Researcher: The target is PxpB, a subunit of bacterial 5-oxoprolinase. How does the starting minibinder, 70 residues long, sit on it?
Target sequence: MTRVRLVWSSERSVHLMVPAEGDASPGLRVARVAAALRSARIPGVLDLTPASTTIQIELDPHAPDPEAVANRSLTIAERALAANARAAPTREISVPVCYDADLGPDLASLAADAGMHPKEAAKRHASDAYAVRFLGFSPGFAYLDGLAPELHAPRLGTPRTRVPAGSVGIAGSRTGIYPQATPGGWRLIGATPLRVFDASRERPSLFEPGDRVRFHAVTRAAFDEIAAEQGRRDDD
Starting design: SDEEEEKEELEDEAFREFKKIFLKYLKAGKKNREENIKKFKEQMQKIIDKYKEVSELLEDLKDQGVATLQ

Predicted starting complex, target first:
């Protein structure tokens, strides 16, 4: 059995090398370790950058014992991999999406490029099962694998200065949901009324590494009703 | 597949390059914020041009980095 290894890249930066062999793909195993590390909120960890076989950990320069912080990270990573080796398959999350044109301003052009009616493209997007490959730099932003090849499309040439929170997008071979209003270049095909990240929740991120995700189309009326239940404001 | 694994390794490298650039400008602090964001974008553009196969991920990371540095 190959264990997780620490490799220091500087005084304040360490990589966890996740073993290639295991009960799941290396990328999925990395995603599970990253989630465990984020949930642990380890004092002294400034940031985590997961990749396909490694996780880079940036340490707070004011942390008094960076080696202890790194070793705690290693212990948590090993526990996360051991727990997943015993665990049943991961949960599936159903995400409501409204594909109306005002919420998905790029749906029509993406569909036209794919030779489809916009309703066809929305239905195709909603009919597939997706898997969380990794979490991105923005809290709660999950990169989803499984997008049908006919829906693949490059980013916008010029990113929008503001993409609303909940916007569902496509970029390259991936789909995902913007957790917060930010600039962004993904092609927007709809929006979810769910809060995909909320720091006040017991589990702040809706998605965890290894989750399966399905989208389902909802009407604008249903979107608005769910948004009100989630406490979202119309202008955000 | 071997192609998926090669792409994943390149994504790892892209994340590492992003973090090097991002931390440089995070450590520079908030003085000259607009100039530092401009320099961050310029450095990110160099690696986007270098790593064409993962340029879309790097564009995402550039956007996220700008939002964080502001």
């Amino acid at each position: 059995m190959t264990r997780v290894r620490l490799v220091w890249s500087s005084e304040r930066s360490v990589h966890l090398m996740v073993p290639a062999e295991g009960d799941a793909s290396p990328g999925l195993r990395v995603a599970r370790v990253a989630a465990a590390l984020r949930s642990a909120r380890i004092p002294g960890v400034l940031d985590l950058t997961p990749a396909s076989t490694t996780i880079q950990i940036e340490l707070d320069p004011h942390a008094p014992d960076p080696e202890a912080v790194a070793n705690r990270s290693l212990t948590i990573a090993e526990r996360a991999l051991a727990a997943n080796a015993r665990a049943a398959p991961t949960r599936e999350i159903s995400v409501p999406v409204c594909y109306d044109a005002d919420l998905g301003p790029d749906l029509a052009s993406l569909a036209a490029d794919a030779g489809m009616h916009p309703k066809e493209a929305a239905k195709r997007h909603a009919s597939d099962a997706y898997a969380v490959r990794f979490l991105g730099f923005s809290p709660g932003f999950a990169y989803l694998d499984g997008l049908a090849p006919e829906l693949h499309a490059p980013r916008l040439g010029t990113p929008r200065t503001r993409v609303p929170a909940g916007s569902v997008g496509i970029a390259g071979s991936r789909t995902g949901i913007y957790p917060q209003a930010t600039p962004g270049g993904w092609r927007l095909i709809g929006a979810t009324p769910l809060r995909v990240f909320d720091a006040s929740r017991e589990r702040p991120s809706l998605f965890e590494p290894g989750d399966r995700v399905r989208f389902h189309a909802v009407t604008r009326a249903a979107f608005d009703e769910i948004a009100a239940e989630q406490g979202r404001r119309d202008d955000d | 597949s071997d192609e998926e694994e090669e792409k994943e390794e390149l994504e790892d490298e892209a994340f590492r390059e992003f973090k090097k650039i991002f931390l440089k400008y995070l450590k520079a602090g908030k003085k000259n914020r607009e100039e530092n964001i401009k320099k961050f974008k310029e450095q990110m553009q160099k690696i986007i041009d270098k790593y064409k196969e993962v340029s879309e991920l790097l564009e995402d990371l550039k956007d996220q980095g700008v939002a964080t540095l502001q």

Modeller: It lies with helices 1 and 3 against the target. The binder's Phe15 and Leu57 rest on target Phe134, while its Phe18, Phe22 and Thr68 gather around target Phe137. Acidic binder residues pair with the target's Arg133, Arg155 and Arg174. Nothing here has been made or measured, so every structure and outcome is a prediction. Each round is compared with the best design so far, the parent.

Researcher: Is the binder worse after Glu56Trp, in helix 3?

Modeller: Yes, it is predicted to bind worse. Glu56 hydrogen-bonds to the backbone of target Gly172, and with tryptophan no reliable pose emerges. A bulky ring may fit poorly against that loop.

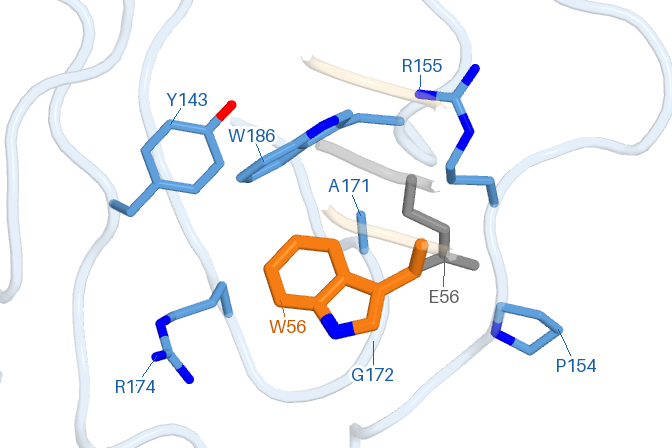
Glu56Trp near target Arg155 and Gly172, with the old side chain gray, the new one orange and target residues blue. Throughout, dashed lines are the polar contacts of just the one model drawn; the discussion ignores those that don't recur across predictions.

Researcher: If we swap in Asp12Tyr, in helix 1, does the hold change?

Modeller: Yes, the modelled binder loses hold. Asp12 hydrogen-bonds to target Ser52 and Thr53, backbone included. Tyrosine leaves the placement uncertain, perhaps because it is too long to reproduce those close polar contacts.

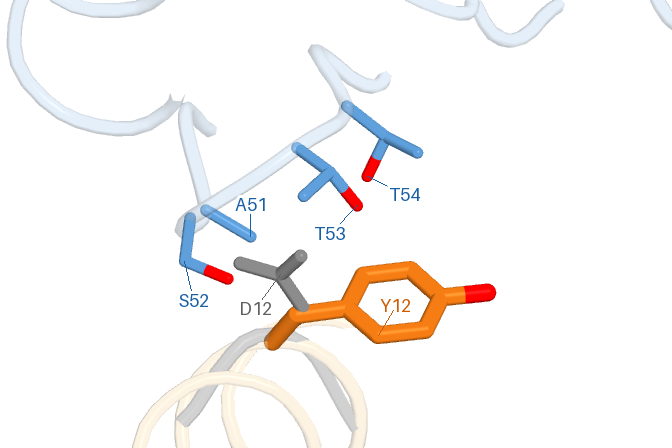
Asp12Tyr laid onto the parent's pose, near target Ser52 and Thr53.

Researcher: Is the Lys19Arg variant a stronger binder?

Modeller: Yes, it is predicted to be stronger, and it becomes the parent. Lys19, in helix 1, lies against target Thr49 and Gln56, whereas arginine only grazes target Phe137. So light a contact doesn't explain the gain.

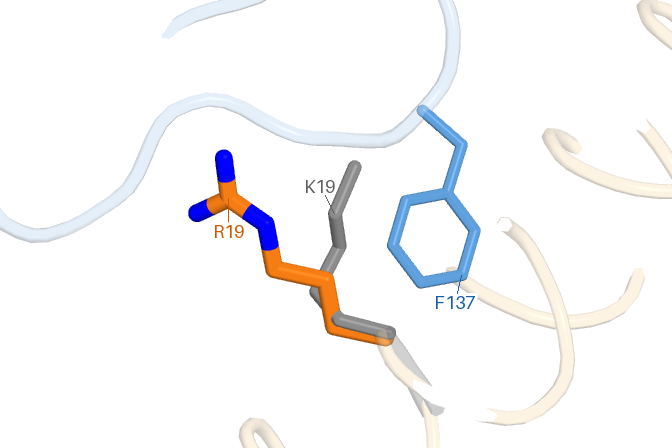
Lys19Arg beside target Phe137, with the old binder laid onto the new pose.

Researcher: Suppose I say Asp60Ala would impair recognition of the target. True?

Modeller: True, predicted recognition is badly impaired. From helix 3, Asp60 forms a salt bridge with target Arg155 and hydrogen bonds with Tyr143 and Trp186. A methyl group can make none of these, which probably explains why the variant finds no convincing pose.

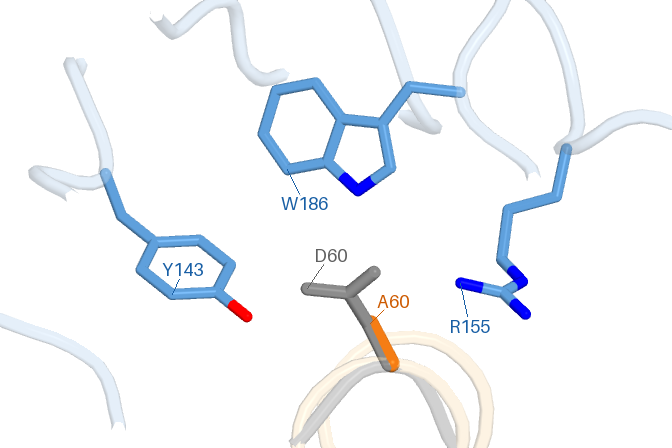
Asp60Ala laid onto the parent's pose, among target Tyr143, Arg155 and Trp186.

Researcher: Could Phe18Tyr, Asp60Glu and Thr68Gln together cost some grip?

Modeller: Yes, the computed grip loosens sharply. In the parent, Phe18 touches target Phe137, Thr68 hydrogen-bonds to that residue's backbone, and Asp60 holds its polar network. The variant cannot be placed with confidence, and this round alone cannot assign blame.

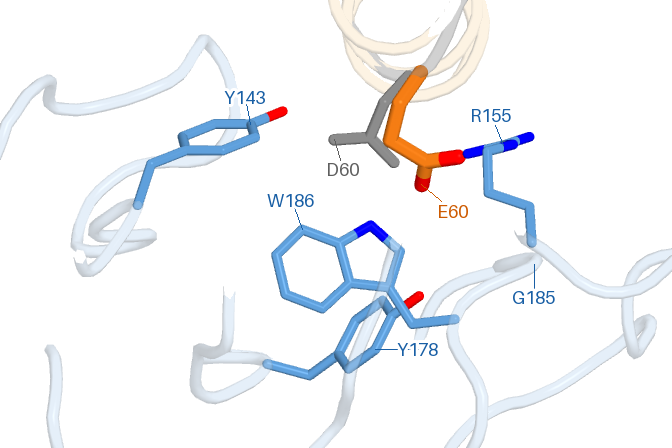
Asp60Glu laid onto the parent's pose, near target Tyr143, Arg155 and Trp186.

Researcher: Does it bind worse with Glu56Tyr, Leu57Lys and Asp63Glu, all in helix 3?

Modeller: Yes, far worse in the prediction, with no dependable pose. The parent's Glu56 bonds to the backbone of target Arg155 and Gly172, Leu57 rests on Phe134 and Tyr143, and Asp63 pairs with Arg155. Lysine between aromatic rings and near target Arg174 could be costly, but the three effects are inseparable.

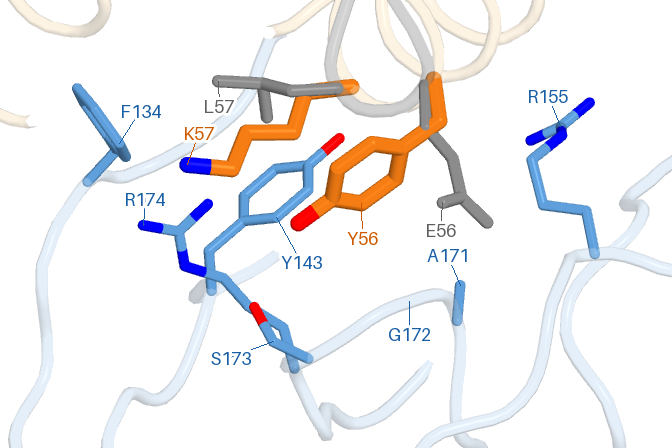
Glu56Tyr and Leu57Lys laid onto the parent's pose, near target Phe134, Tyr143, Gly172 and Arg174.

Researcher: Does Leu57Asp change how it holds on?

Modeller: Yes, it is expected to lose hold. Aspartate still touches target Phe134 and Tyr143 and adds a salt bridge to Arg174. Elsewhere some contacts form and others go, including binder Phe15's with target Phe137. I infer that the new ion pair doesn't repay putting a charge against two rings that suit leucine.

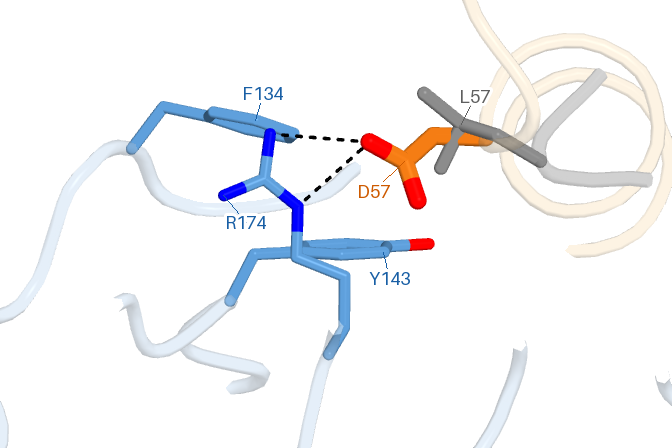
Leu57Asp with target Phe134, Tyr143 and Arg174.

Researcher: Does Phe22Asn, in helix 1, make a stronger binder?

Modeller: No, a weaker one is predicted. Asparagine still reaches target Phe137, but a small amide probably covers that ring less well than phenylalanine. The binder's Glu8 and Thr68 also lose backbone hydrogen bonds to target Arg133 and Phe137, though Asp12 gains a bond to Ser52.

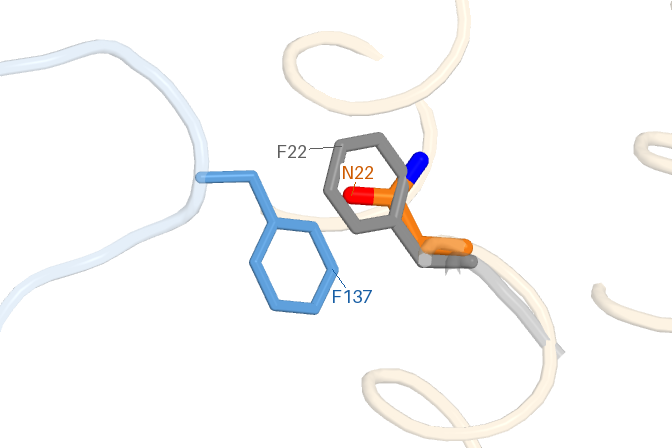
Phe22Asn beside target Phe137, with the old binder laid onto the new pose.

Researcher: Would it be true to say Asp60Gln impairs recognition?

Modeller: Yes, modelled recognition suffers severely, and the pose becomes unreliable. Glutamine can hydrogen-bond, but it lacks the charge to pair with target Arg155, and its extra length may misalign it with Tyr143 and Trp186.

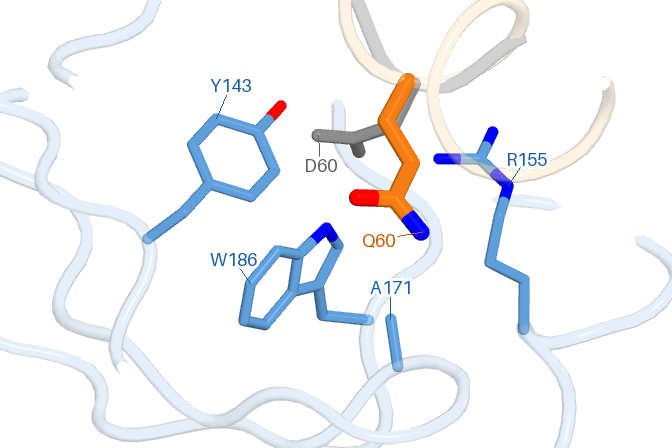
Asp60Gln laid onto the parent's pose, near target Tyr143, Arg155 and Trp186.

Researcher: Could Asp60Glu on its own cost any grip?

Modeller: Yes, the predicted grip is much looser, again without a trustworthy pose. The charge survives, so the added methylene is the likely problem: the site between target Tyr143, Arg155 and Trp186 seems to need aspartate's exact reach. This replacement could account for the earlier loss alongside Phe18Tyr and Thr68Gln, though that doesn't clear those two.

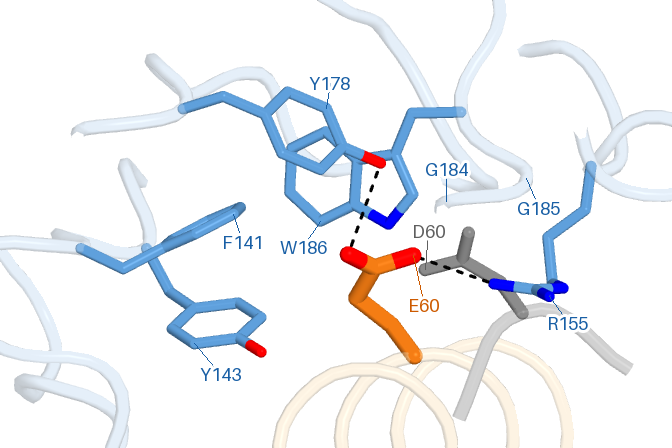
Asp60Glu among target Tyr143, Arg155 and Trp186.

Researcher: Is the binder worse after Phe18Asp?

Modeller: Yes, it is computed to bind far worse. Phe18, in helix 1, leans on target Phe137, and with aspartate no clear arrangement appears. A carboxylate probably gives up water there without finding a polar partner.

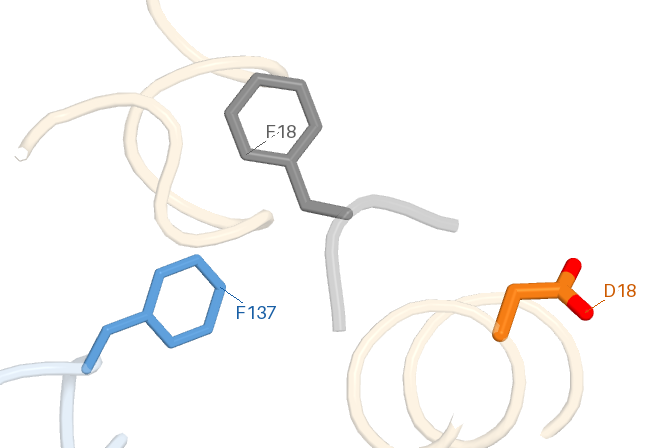
Phe18Asp laid onto the parent's pose, beside target Phe137.

Researcher: If we swap in Phe15Met, Lys46Ala and Thr68Gln, does it hold differently?

Modeller: Yes, it is predicted to hold better, and all three pass into the new parent. Phe15 touches target Phe134 and Phe137, while methionine keeps only Phe134. Position 68 trades its bond to the Phe137 backbone for contact with target Ser138. Position 46, in helix 2, has no lasting target contact either way. The pose shifts, with binder Arg19 now bonding to the backbone of target Leu135 and binder Leu61 meeting Gly136. That reseating may help, but no single replacement can take the credit.

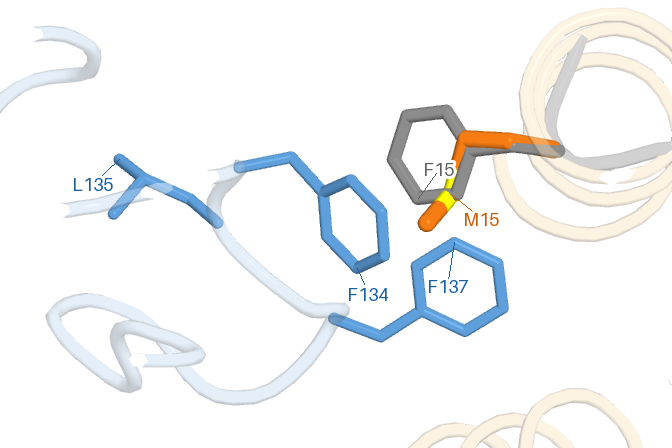
Phe15Met near target Phe134, Leu135 and Phe137, with the old binder laid onto the new pose.

Researcher: Is a variant with Glu11Arg, Phe18Ile and Phe22Gln stronger?

Modeller: No, it is expected to be much weaker. Glu11 forms salt bridges with target Arg133 and Arg174, and arginine puts a positive charge beside both. Ile18 and Gln22 still touch target Phe137, but the pose moves, and binder Asp12, Met15 and Arg19 lose their links to Arg133, Phe134 and Leu135, respectively. Repulsion is a plausible cause, though it isn't isolated.

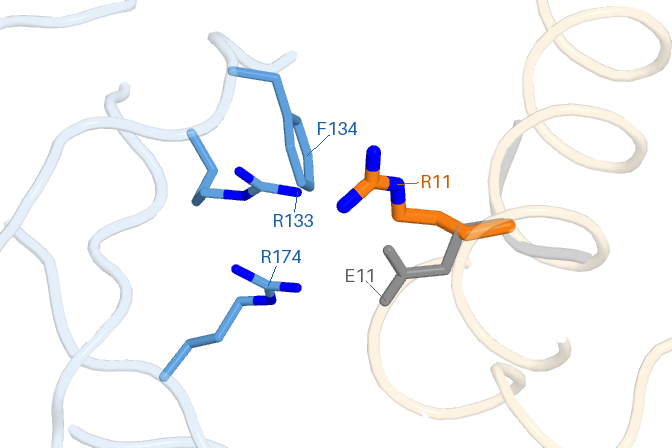
Glu11Arg near target Arg133, Phe134 and Arg174, with the old binder laid onto the new pose.

Researcher: True or not, Glu13Leu would impair recognition?

Modeller: True, and heavily so in the prediction, which settles on no firm pose. Glu13, in helix 1, makes no regular contact with the target, so the contacts don't explain this loss.

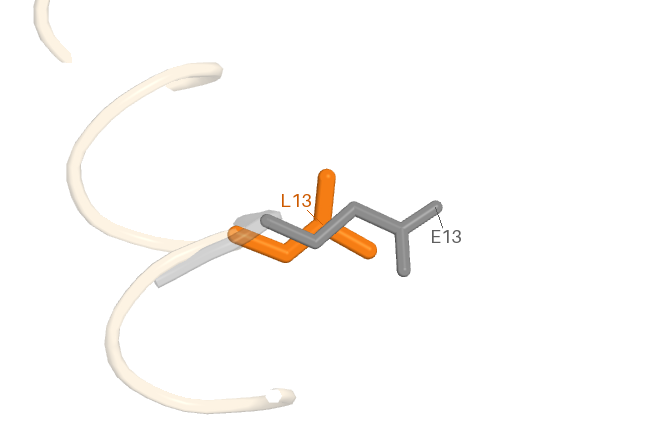
Glu13Leu laid onto the parent's pose, with no target residue close enough to draw.

Researcher: Could Phe18Ala cost some grip?

Modeller: No, the modelled grip tightens greatly, and this becomes the parent. Alanine still touches target Phe137, the pose shifts, and binder Asp60 stops packing against target Tyr143. No added contact explains the gain. Perhaps a small nonpolar group lets the helix settle better around Phe137 without the charge that aspartate brings.

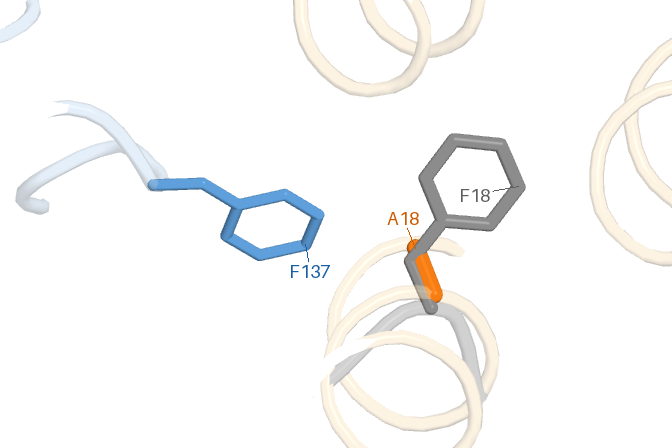
Phe18Ala beside target Phe137, with the old binder laid onto the new pose.

Researcher: Is it a worse binder after Glu59Lys, in helix 3?

Modeller: No, it is predicted to bind about the same, so the parent stays. Neither side chain keeps up a contact with the target, which may be why reversing the charge matters little. Binder Glu56 stops packing against target Arg155, at no evident cost.

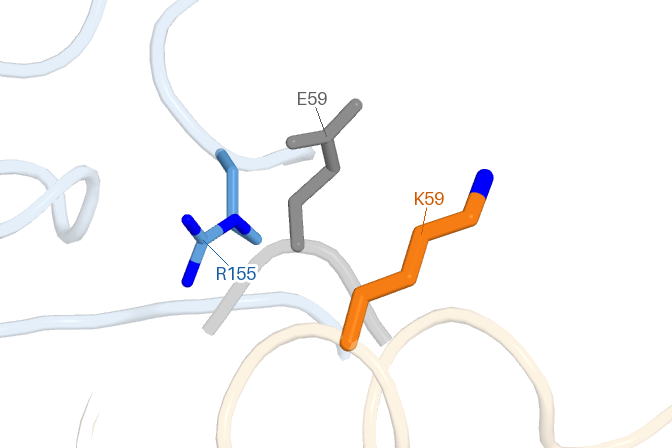
Glu59Lys near target Arg155.

Researcher: Which design comes out best overall?

Modeller: The one carrying Phe15Met, Phe18Ala, Lys19Arg, Lys46Ala and Thr68Gln. It is predicted to bind far better than the start, with a confidently modelled interface.
Final design: SDEEEEKEELEDEAMREARKIFLKYLKAGKKNREENIKKFKEQMQAIIDKYKEVSELLEDLKDQGVAQLQ

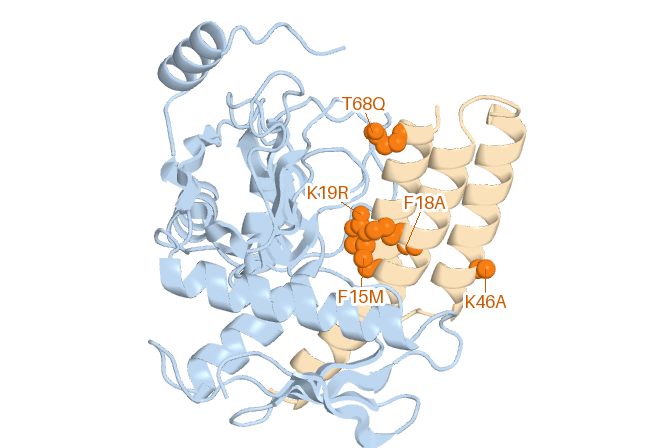
The final complex, with the target pale blue, the binder pale orange and side chains that differ from the start as orange spheres.

Researcher: So what does this target want from a binder?

Modeller: The predictions favor acidic side chains facing its arginines. The clearest need is binder Asp60, which in the final design pairs with target Arg155 and hydrogen-bonds to Trp186. Alanine, glutamine and glutamate all fare far worse there. Binder Asp63 also meets Arg155 and Glu56 bonds to its backbone, while Glu11 and Asp12 pair with Arg133, and Glu11 with Arg174 too.

Against the target's aromatic rings, they favor nonpolar groups of suitable size: Leu57 on Phe134 and Tyr143, and a small Ala18 with a large Phe22 on Phe137. Met15 covers target Phe134, Arg19 bonds to the Leu135 backbone, and Gln64 and Gln68 line the loop around Ser138, although Met15 and Gln68 appear only in combinations and Gln64 is never varied.

They argue against tryptophan at 56, tyrosine at 12, aspartate at 18 or 57, asparagine at 22, leucine at 13 and probably a positive charge at 11.